The target, a bacterial HTH cro/C1-type domain-containing protein: MELKILKTRKDYKQALERFSELFQAVPGTKESDEADVLALLISNYEEEHFVINSPSPIEAIQYRMEQQGLTNKELADILGYKSRVTDLFKRNRKINLNMIRRLHEALHIPLETLIKEY

The starting design, an 81-residue minibinder: MDLERLRELTKRYIEYEATREEYVELMKMLMSILNGGEGAEEGMEVFKEVYKEYGLLHTDEPANIELAMSQAILDMYKRMN

Structure prediction before any mutation:
């Protein structure tokens, strides 16, 4: 397969299909090198589309809580002494800039994710 | 497609318990779903259910589920190499 930046969904699907033919290739072969390059090209395409289709700020917070084993109480401590966690998850209140900074610092959620309109 | 096997392998992948052979098996199943093979709709639902159970997915949008499957394939490739 000719190796070039993937620009269309068709390019992407063809790259995935070719990758599936090669992912078992023995390391150090031309086929393995092609698979490695395809993985990079596919990942690059997905990063562009993942930004467009990434989770809402609320979904990102919930995901990071699950990954780190955080309780709602621990999240409330991160956000401040007053509990606003249920209002946040019910979407009765939007996150503000202070919350964004605290969530970014404590949960390592990218700022771009936290500022997305929801 | 063997939906119970898909569910088991997806959980083992997420929990870092899958073997190399199990990664290959799961990658092939996910690729079959992405290509629209027999049982693809049911397979996509199973993958979505497991990912939601683990807090890794919070949407029902098919495009986001497909991207999650492709990202899983690439992640397994990295784990194998």
């Amino acid at each position: 397969m000719e190796l070039k930046i993937l620009k269309t969904r068709k390019d992407y699907k063809q790259a995935l299909e070719r990758f599936s033919e090669l992912f078992q290739a023995v390391p150090g072969t031309k086929e393995s090198d092609e698979a490695d390059v395809l993985a990079l090209l596919i990942s690059n395409y997905e990063e562009e589309h993942f930004v467009i289709n990434s989770p809402s700020p609320i979904e990102a917070i919930q995901y990071r809580m699950e990954q780190q084993g955080l309780t709602n109480k621990e999240l409330a401590d991160i956000l401040g002494y007053k509990s606003r966690v249920t209002d946040l998850f019910k979407r009765n209140r939007k996150i503000n800039l202070n919350m964004i900074r605290r969530l970014h610092e404590a949960l390592h959620i990218p700022l771009e994710t936290l500022i997305k309109e929801y | 497609m063997d939906l119970e096997r898909l569910r088991e392998l997806t959980k083992r992948y997420i929990e870092y318990e899958a073997t190399r052979e199990e990664y290959v098996e799961l990658m092939k199943m996910l690729m079959s779903i992405l290509n629209g093979g027999e049982g693809a709709e049911e397979g996509m639902e199973v993958f979505k259910e497991v990912y939601k159970e683990y807090g890794l997915l919070h949407t029902d949008e098919p495009a986001n589920i497909e991207l999650a499957m492709s990202q899983a394939i690439l992640d397994m490739y990295k784990r194998m190499n």

The site was mostly helical. The binder's fourth helix lay across the target's Phe19, Phe23, Ala39 and Ile42, a hydrophobic patch bordered by Tyr12, Asp36 and Glu46, while its second helix covered the target's Leu16, Ser20, Phe23 and Gln24. Each step altered the template, meaning the best design so far. All structures and outcomes here are model predictions, untested by experiment.

The first step was Met27→Trp, at a second-helix position that rested on the target's Phe23. Once it was made, the predicted interaction was undermined. No reliable binding arrangement emerged, perhaps because the rigid indole fitted less easily than flexible methionine. The template stayed.

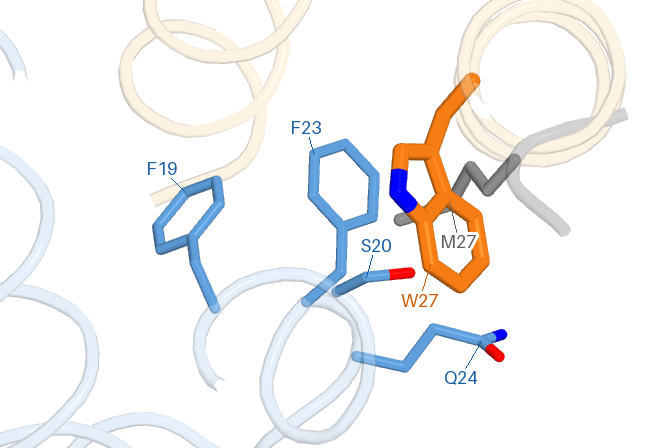
Met27→Trp beside the target's Phe19, Ser20 and Phe23, with the old side chain gray, the new one orange and target residues blue. Dashes in these pictures mark polar contacts in a single prediction; the text counts only contacts that most of the models share.

Glu53→Gln removed a charge from a third-helix residue with no consistent target contact. It was predicted to be neutral for binding and was not kept. Gln53 made a backbone hydrogen bond to the target's Arg64, a kind of bond that needs no particular side chain.

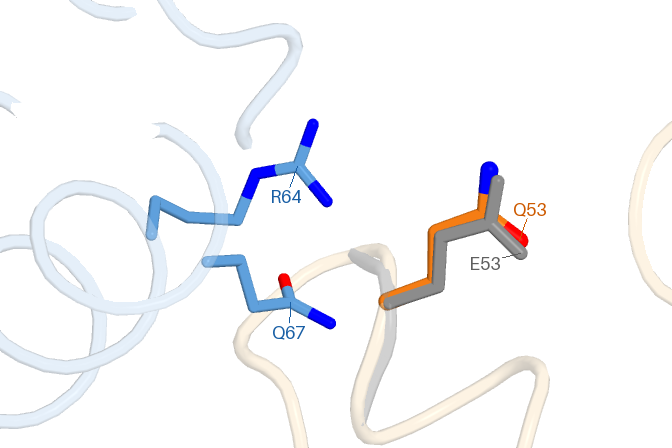
Glu53→Gln near the target's Arg64 and Gln67, with the old binder superimposed on the new pose.

Tyr77→Arg replaced a fourth-helix ring that lay against the target's Phe19, Phe23, Ala35 and Ala39 and hydrogen-bonded to Asp36. The complex was predicted to form far more readily, and this became the template. Arginine still touched both phenylalanines and Ala35, but now formed a salt bridge with Asp36 and hydrogen-bonded to the side chain and backbone of the target's Ser32. Its hydrocarbon stem probably suited the greasy patch while its positive tip satisfied the polar rim. Elsewhere, the binder's Met31 and Asn35 reached the target's Glu17, and its Lys28 left the target's Phe23.

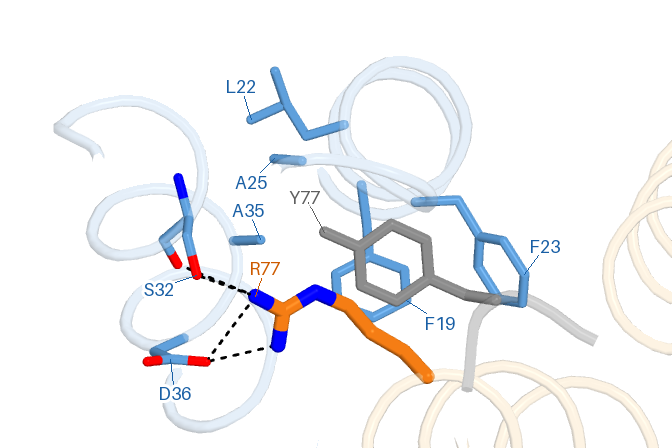
Tyr77→Arg among the target's Phe19, Phe23, Ser32 and Asp36.

Arg77→Leu put a purely hydrophobic side chain in place of that link to the target's Ser32 and Asp36. Relative to the template, it was expected to bind far worse, and the model could not place it with confidence. Leucine offers neither charge nor side-chain hydrogen bonds, suggesting that greasiness alone was insufficient here. Arginine stayed.

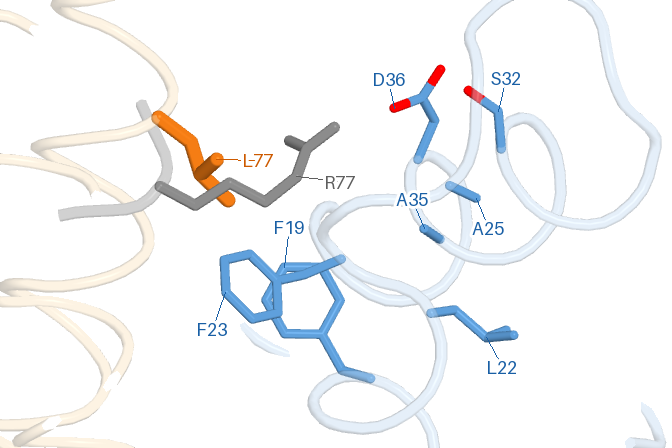
Arg77→Leu among the target's Phe19, Phe23, Ser32 and Asp36.

Gly39→Asn + Met44→Arg + Asn64→Gln came together. Of the old residues, only Asn64, on the fourth helix, reached the target, just grazing Asn53. The combination made a better predicted binder and became the template. Gln64 hydrogen-bonded to the backbone of the target's Val51, while the binder's Ile14 and Leu67 gained contacts with the target's Pro110 and Ile52, respectively. Positions 39 and 44 still had no steady partner. Glutamine's extra reach may have helped, but it was never tried alone.

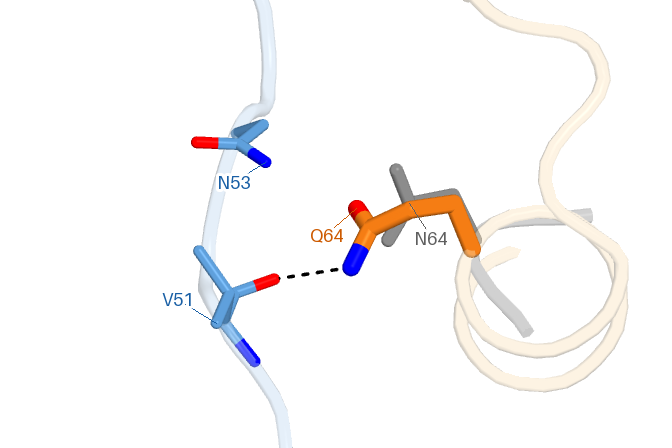
Asn64→Gln beside the target's Val51 and Asn53.

Tyr54→His shrank a third-helix ring that leaned on the target's Arg64 and His108. With this substitution, the modelled interaction was roughly preserved, and the template stayed. His54 had no lasting target contact, and the binder's Ile14, Glu15 and Lys52 also lost contacts, suggesting that this edge contributed little.

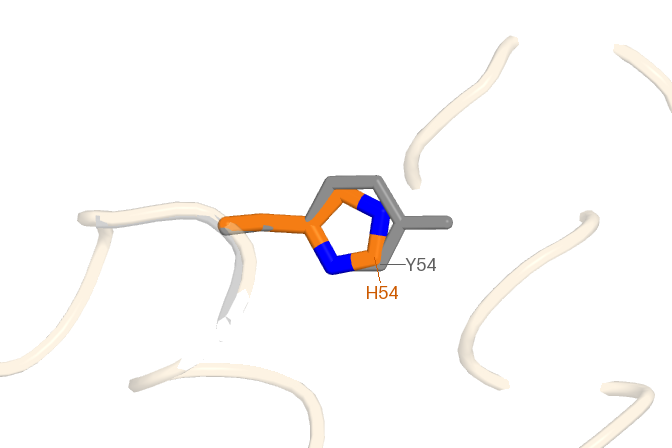
Tyr54→His, with the old binder superimposed on the new pose.

Asp75→His changed a fourth-helix acid lying near the target's similarly charged Glu112. It was computed to be neutral for binding and was set aside. The binder shifted, bringing His75 against the target's Glu66 and the binder's Tyr16 against the target's Met65, Asn72 and Phe89. Lost contacts with the target's Tyr63, His108 and Pro110 may have offset any gain.

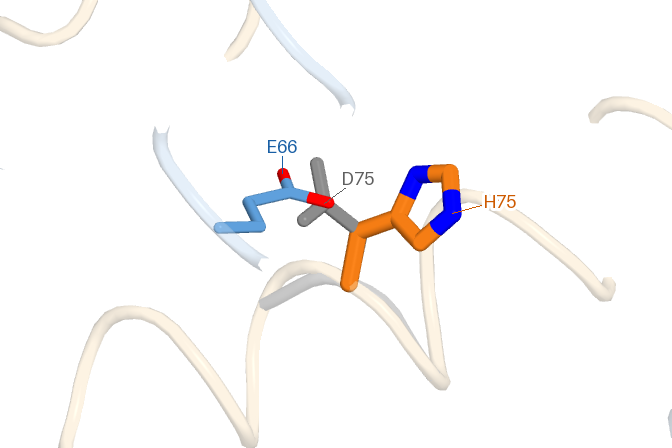
Asp75→His near the target's Glu66, with the old binder superimposed on the new pose.

Met27→Tyr + Ala63→Glu + Arg77→Tyr altered residues touching, respectively, the target's Ser20 and Phe23, its Phe50, and its patch around Asp36. The complex was predicted to form far less readily, so the template stood. Tyr27 kept its neighbors and hydrogen-bonded to the Ser20 backbone, Glu63 left Phe50 and only brushed the target's Arg9, and Tyr77 hydrogen-bonded to Asp36 without the salt bridge or the bonds to Ser32. Given the earlier comparison of tyrosine and arginine, the reversal at 77 probably explained much of the loss.

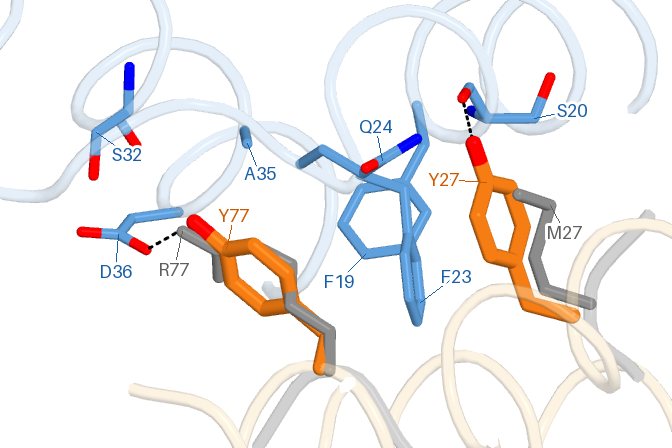
Arg77→Tyr and Met27→Tyr near the target's Ser20, Phe23, Ser32 and Asp36.

Ser70→Ile replaced a small fourth-helix residue that hydrogen-bonded to the target's Tyr12 and Glu46. Compared with the template, it was expected to bind far worse and was dropped. No dependable structure of the complex resulted. Isoleucine lacks the hydroxyl, and its branched bulk may have crowded this polar spot.

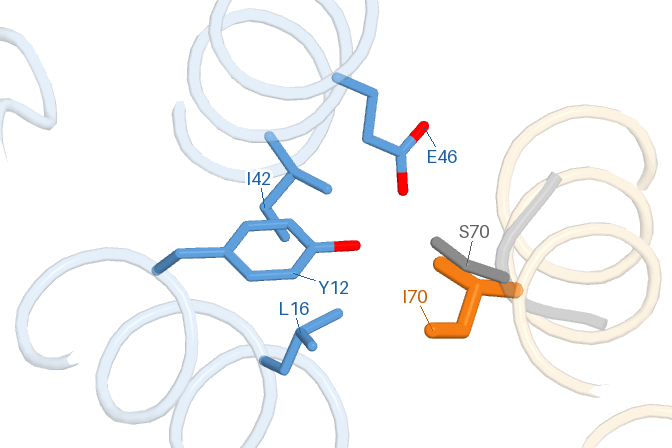
Ser70→Ile among the target's Tyr12, Leu16, Ile42 and Glu46.

Arg77→Glu reversed the charge facing the target's Ser32 and Asp36. It made the design a poorer predicted binder and was not kept. Glu77 still lay against the target's Phe19 and Phe23, but put a negative charge beside Asp36. Repulsion had probably replaced attraction, though the contacts did not explain why the setback was milder than with leucine.

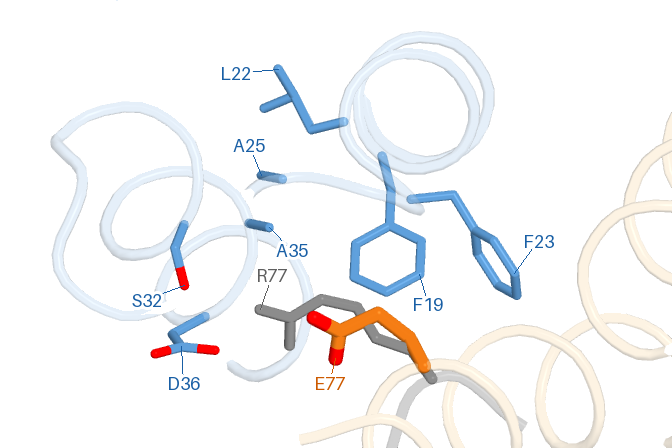
Arg77→Glu among the target's Phe19, Phe23, Ser32 and Asp36.

Glu15→Thr shortened a first-helix residue resting on the target's His108. Once it was made, the predicted interaction held at about the level of the template, which stayed. Threonine touched the same histidine, so that contact apparently needed no charge.

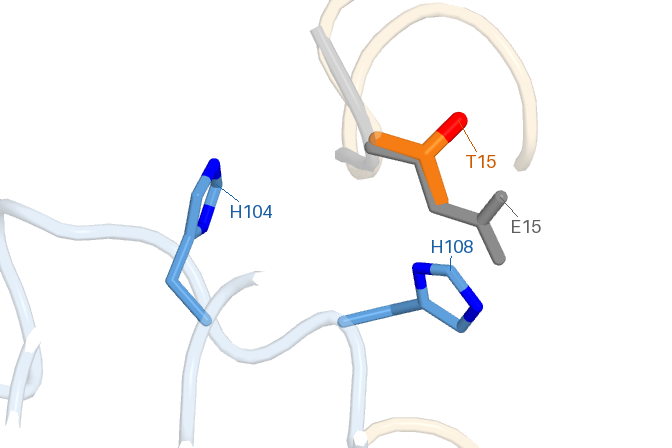
Glu15→Thr near the target's His104 and His108.

Tyr54→Gln removed the ring lying against the target's Arg64 and His108. The substitution was neutral for modelled binding and was not adopted. Gln54 made only a backbone hydrogen bond to Arg64. As with histidine, the result suggested that tyrosine's packing was dispensable.

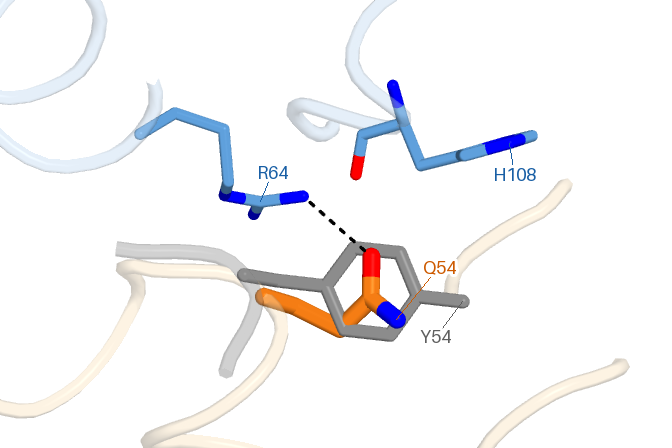
Tyr54→Gln near the target's Arg64 and His108.

Next came Arg20→His + Gly55→Phe + Ala63→Val. The binder's Arg20 had grazed the target's Gln24, its loop residue Gly55 had skimmed the target's Pro55, Ala60, Tyr63 and Arg64, and its Ala63 had sat on the target's Phe50. The complex was predicted to form less readily, leaving the template unchanged. His20 and Val63 kept their partners, and Phe55 settled against the target's Ala60, Tyr63, Arg64 and Gln67, but the binder's Leu34, Lys52 and Tyr54 lost contacts. Replacing glycine may have strained the loop, although no substitution was isolated.

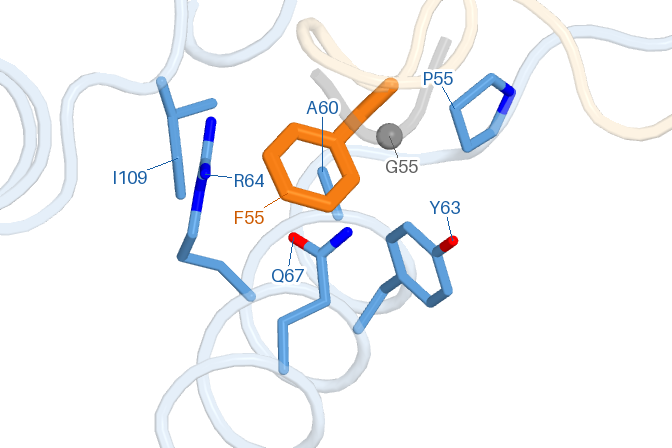
Gly55→Phe among the target's Ala60, Tyr63, Arg64 and Gln67.

Asp75→Thr removed the negative charge beside the target's Glu112. It was expected to bind about as well as the template, which was retained. Threonine rested against Glu112, while the binder's Leu67 lost touch with the target's Ile52. Since histidine had not helped either, the repulsion probably cost little.

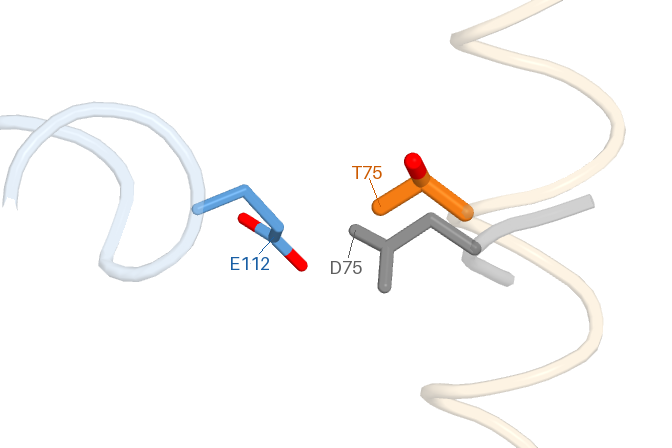
Asp75→Thr beside the target's Glu112.

Arg20→Ile + Leu34→Tyr + Arg79→Leu changed residues that, in order, brushed the target's Gln24, made a backbone hydrogen bond to its Lys13, and formed a salt bridge with its Glu112. Together they made a far poorer predicted binder and were discarded. The model found no convincing placement. Losing the salt bridge or crowding position 34 could have been responsible, but the effects could not be separated.

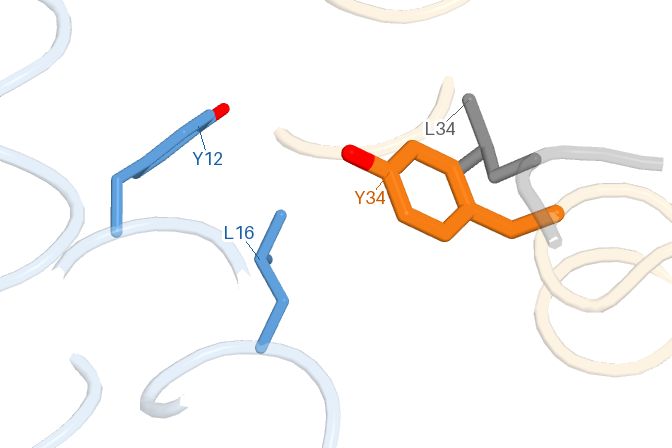
Leu34→Tyr near the target's Tyr12 and Leu16.

In Met27→Tyr + His58→Met + Leu74→Glu, the old methionine had touched the target's Ser20 and Phe23, the loop histidine its Pro55 and Tyr63, and the fourth-helix leucine its Phe19, Ala39 and Ile42. Once these changes were made, the predicted interaction was severely undermined, and the template stayed. No trustworthy complex emerged. Burying glutamate in a hydrophobic patch was a plausible cause, though a ring at 27 or the change at 58 may have contributed.

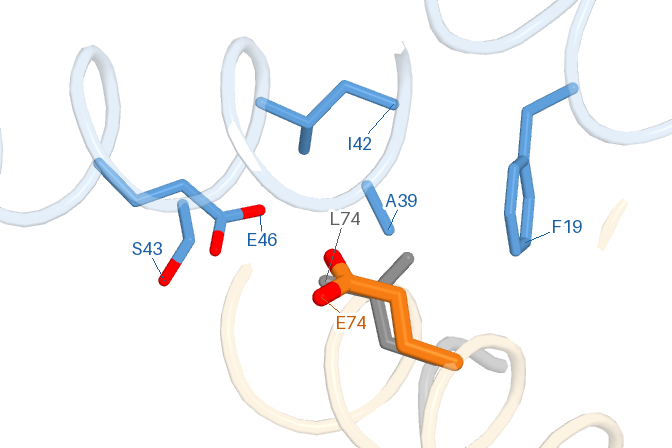
Leu74→Glu among the target's Phe19, Ala39, Ile42 and Glu46.

Val24→Leu + Met27→Asn + His58→Asn revisited that methionine and histidine, along with a second-helix valine touching the target's Phe23 and Gln24. The set was predicted to be neutral for binding and was not carried forward. Leu24 kept only Gln24 and Asn58 only the target's Pro55, while Asn27 stayed on Phe23 and hydrogen-bonded to the target's Ser20. The binder's Tyr23 also reached Phe23, so gains may have balanced losses.

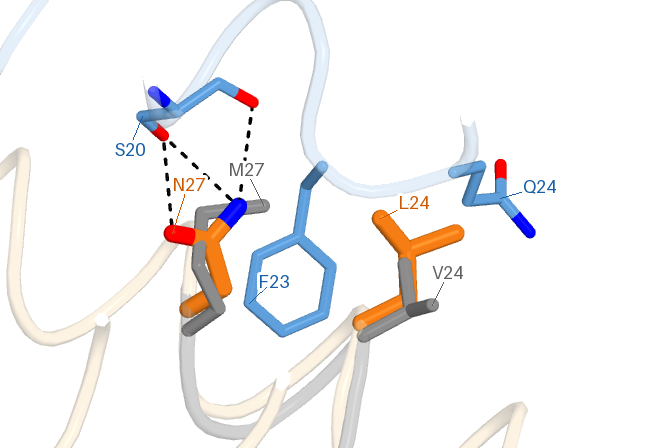
Met27→Asn and Val24→Leu near the target's Ser20, Phe23 and Gln24.

Glu53→Asp + Ser70→Asp + Asp75→His involved a residue that by now made a backbone hydrogen bond to the target's Arg64, the serine bonded to its Tyr12 and Glu46, and the acid near its Glu112. The complex was predicted to form far less readily, with no reliable geometry, and the set was dropped. His75 alone had been neutral, as had a different substitution at 53. Suspicion therefore fell on placing Asp70 beside the negative Glu46, though this was not tested separately.

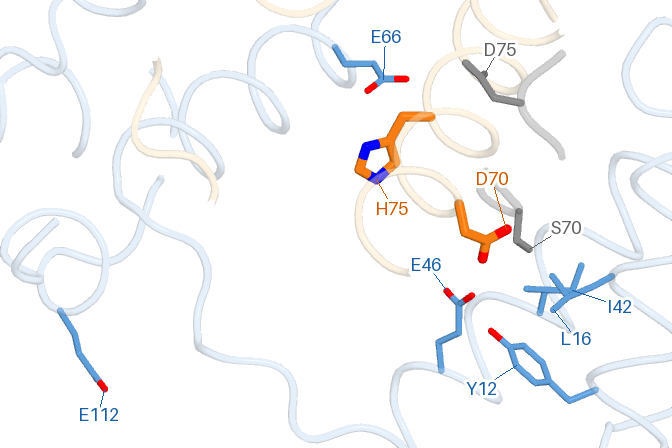
Ser70→Asp and Asp75→His with the target's Tyr12, Glu46, Glu66 and Glu112.

The best design overall carried Gly39→Asn + Met44→Arg + Asn64→Gln + Tyr77→Arg. Its interface was modelled with confidence, and it was predicted to bind far better than the start.

Its sequence: MDLERLRELTKRYIEYEATREEYVELMKMLMSILNGGENAEEGREVFKEVYKEYGLLHTDEPAQIELAMSQAILDMRKRMN

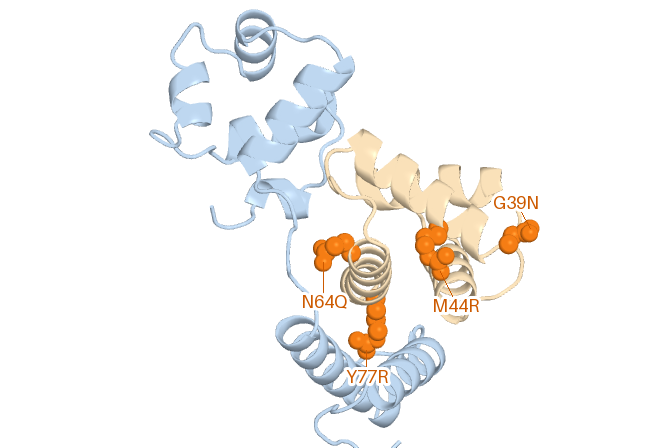
The final complex, with the target pale blue, the binder pale orange and side chains that differ from the start as orange spheres.

The predictions favored a binder anchored by its fourth helix. Position 77 did best with arginine, which could lie along the target's Phe19 and Phe23 and deliver a positive charge to Ser32 and Asp36. Tyrosine, leucine and glutamate all fell short. Position 70 favored a small hydroxyl for the target's Tyr12 and Glu46. Less directly, combined substitutions supported a hydrophobic residue at 74 and a glutamine at 64 reaching the target's backbone.

The predictions argued against tryptophan at binder position 27 and hydrophobic bulk at 70, and more tentatively against acids at 70 or 74. Positions 15, 53, 54 and 75 tolerated the single substitutions tried without improving. What the models rewarded was covering the target's hydrophobic patch while matching the polar groups along its rim.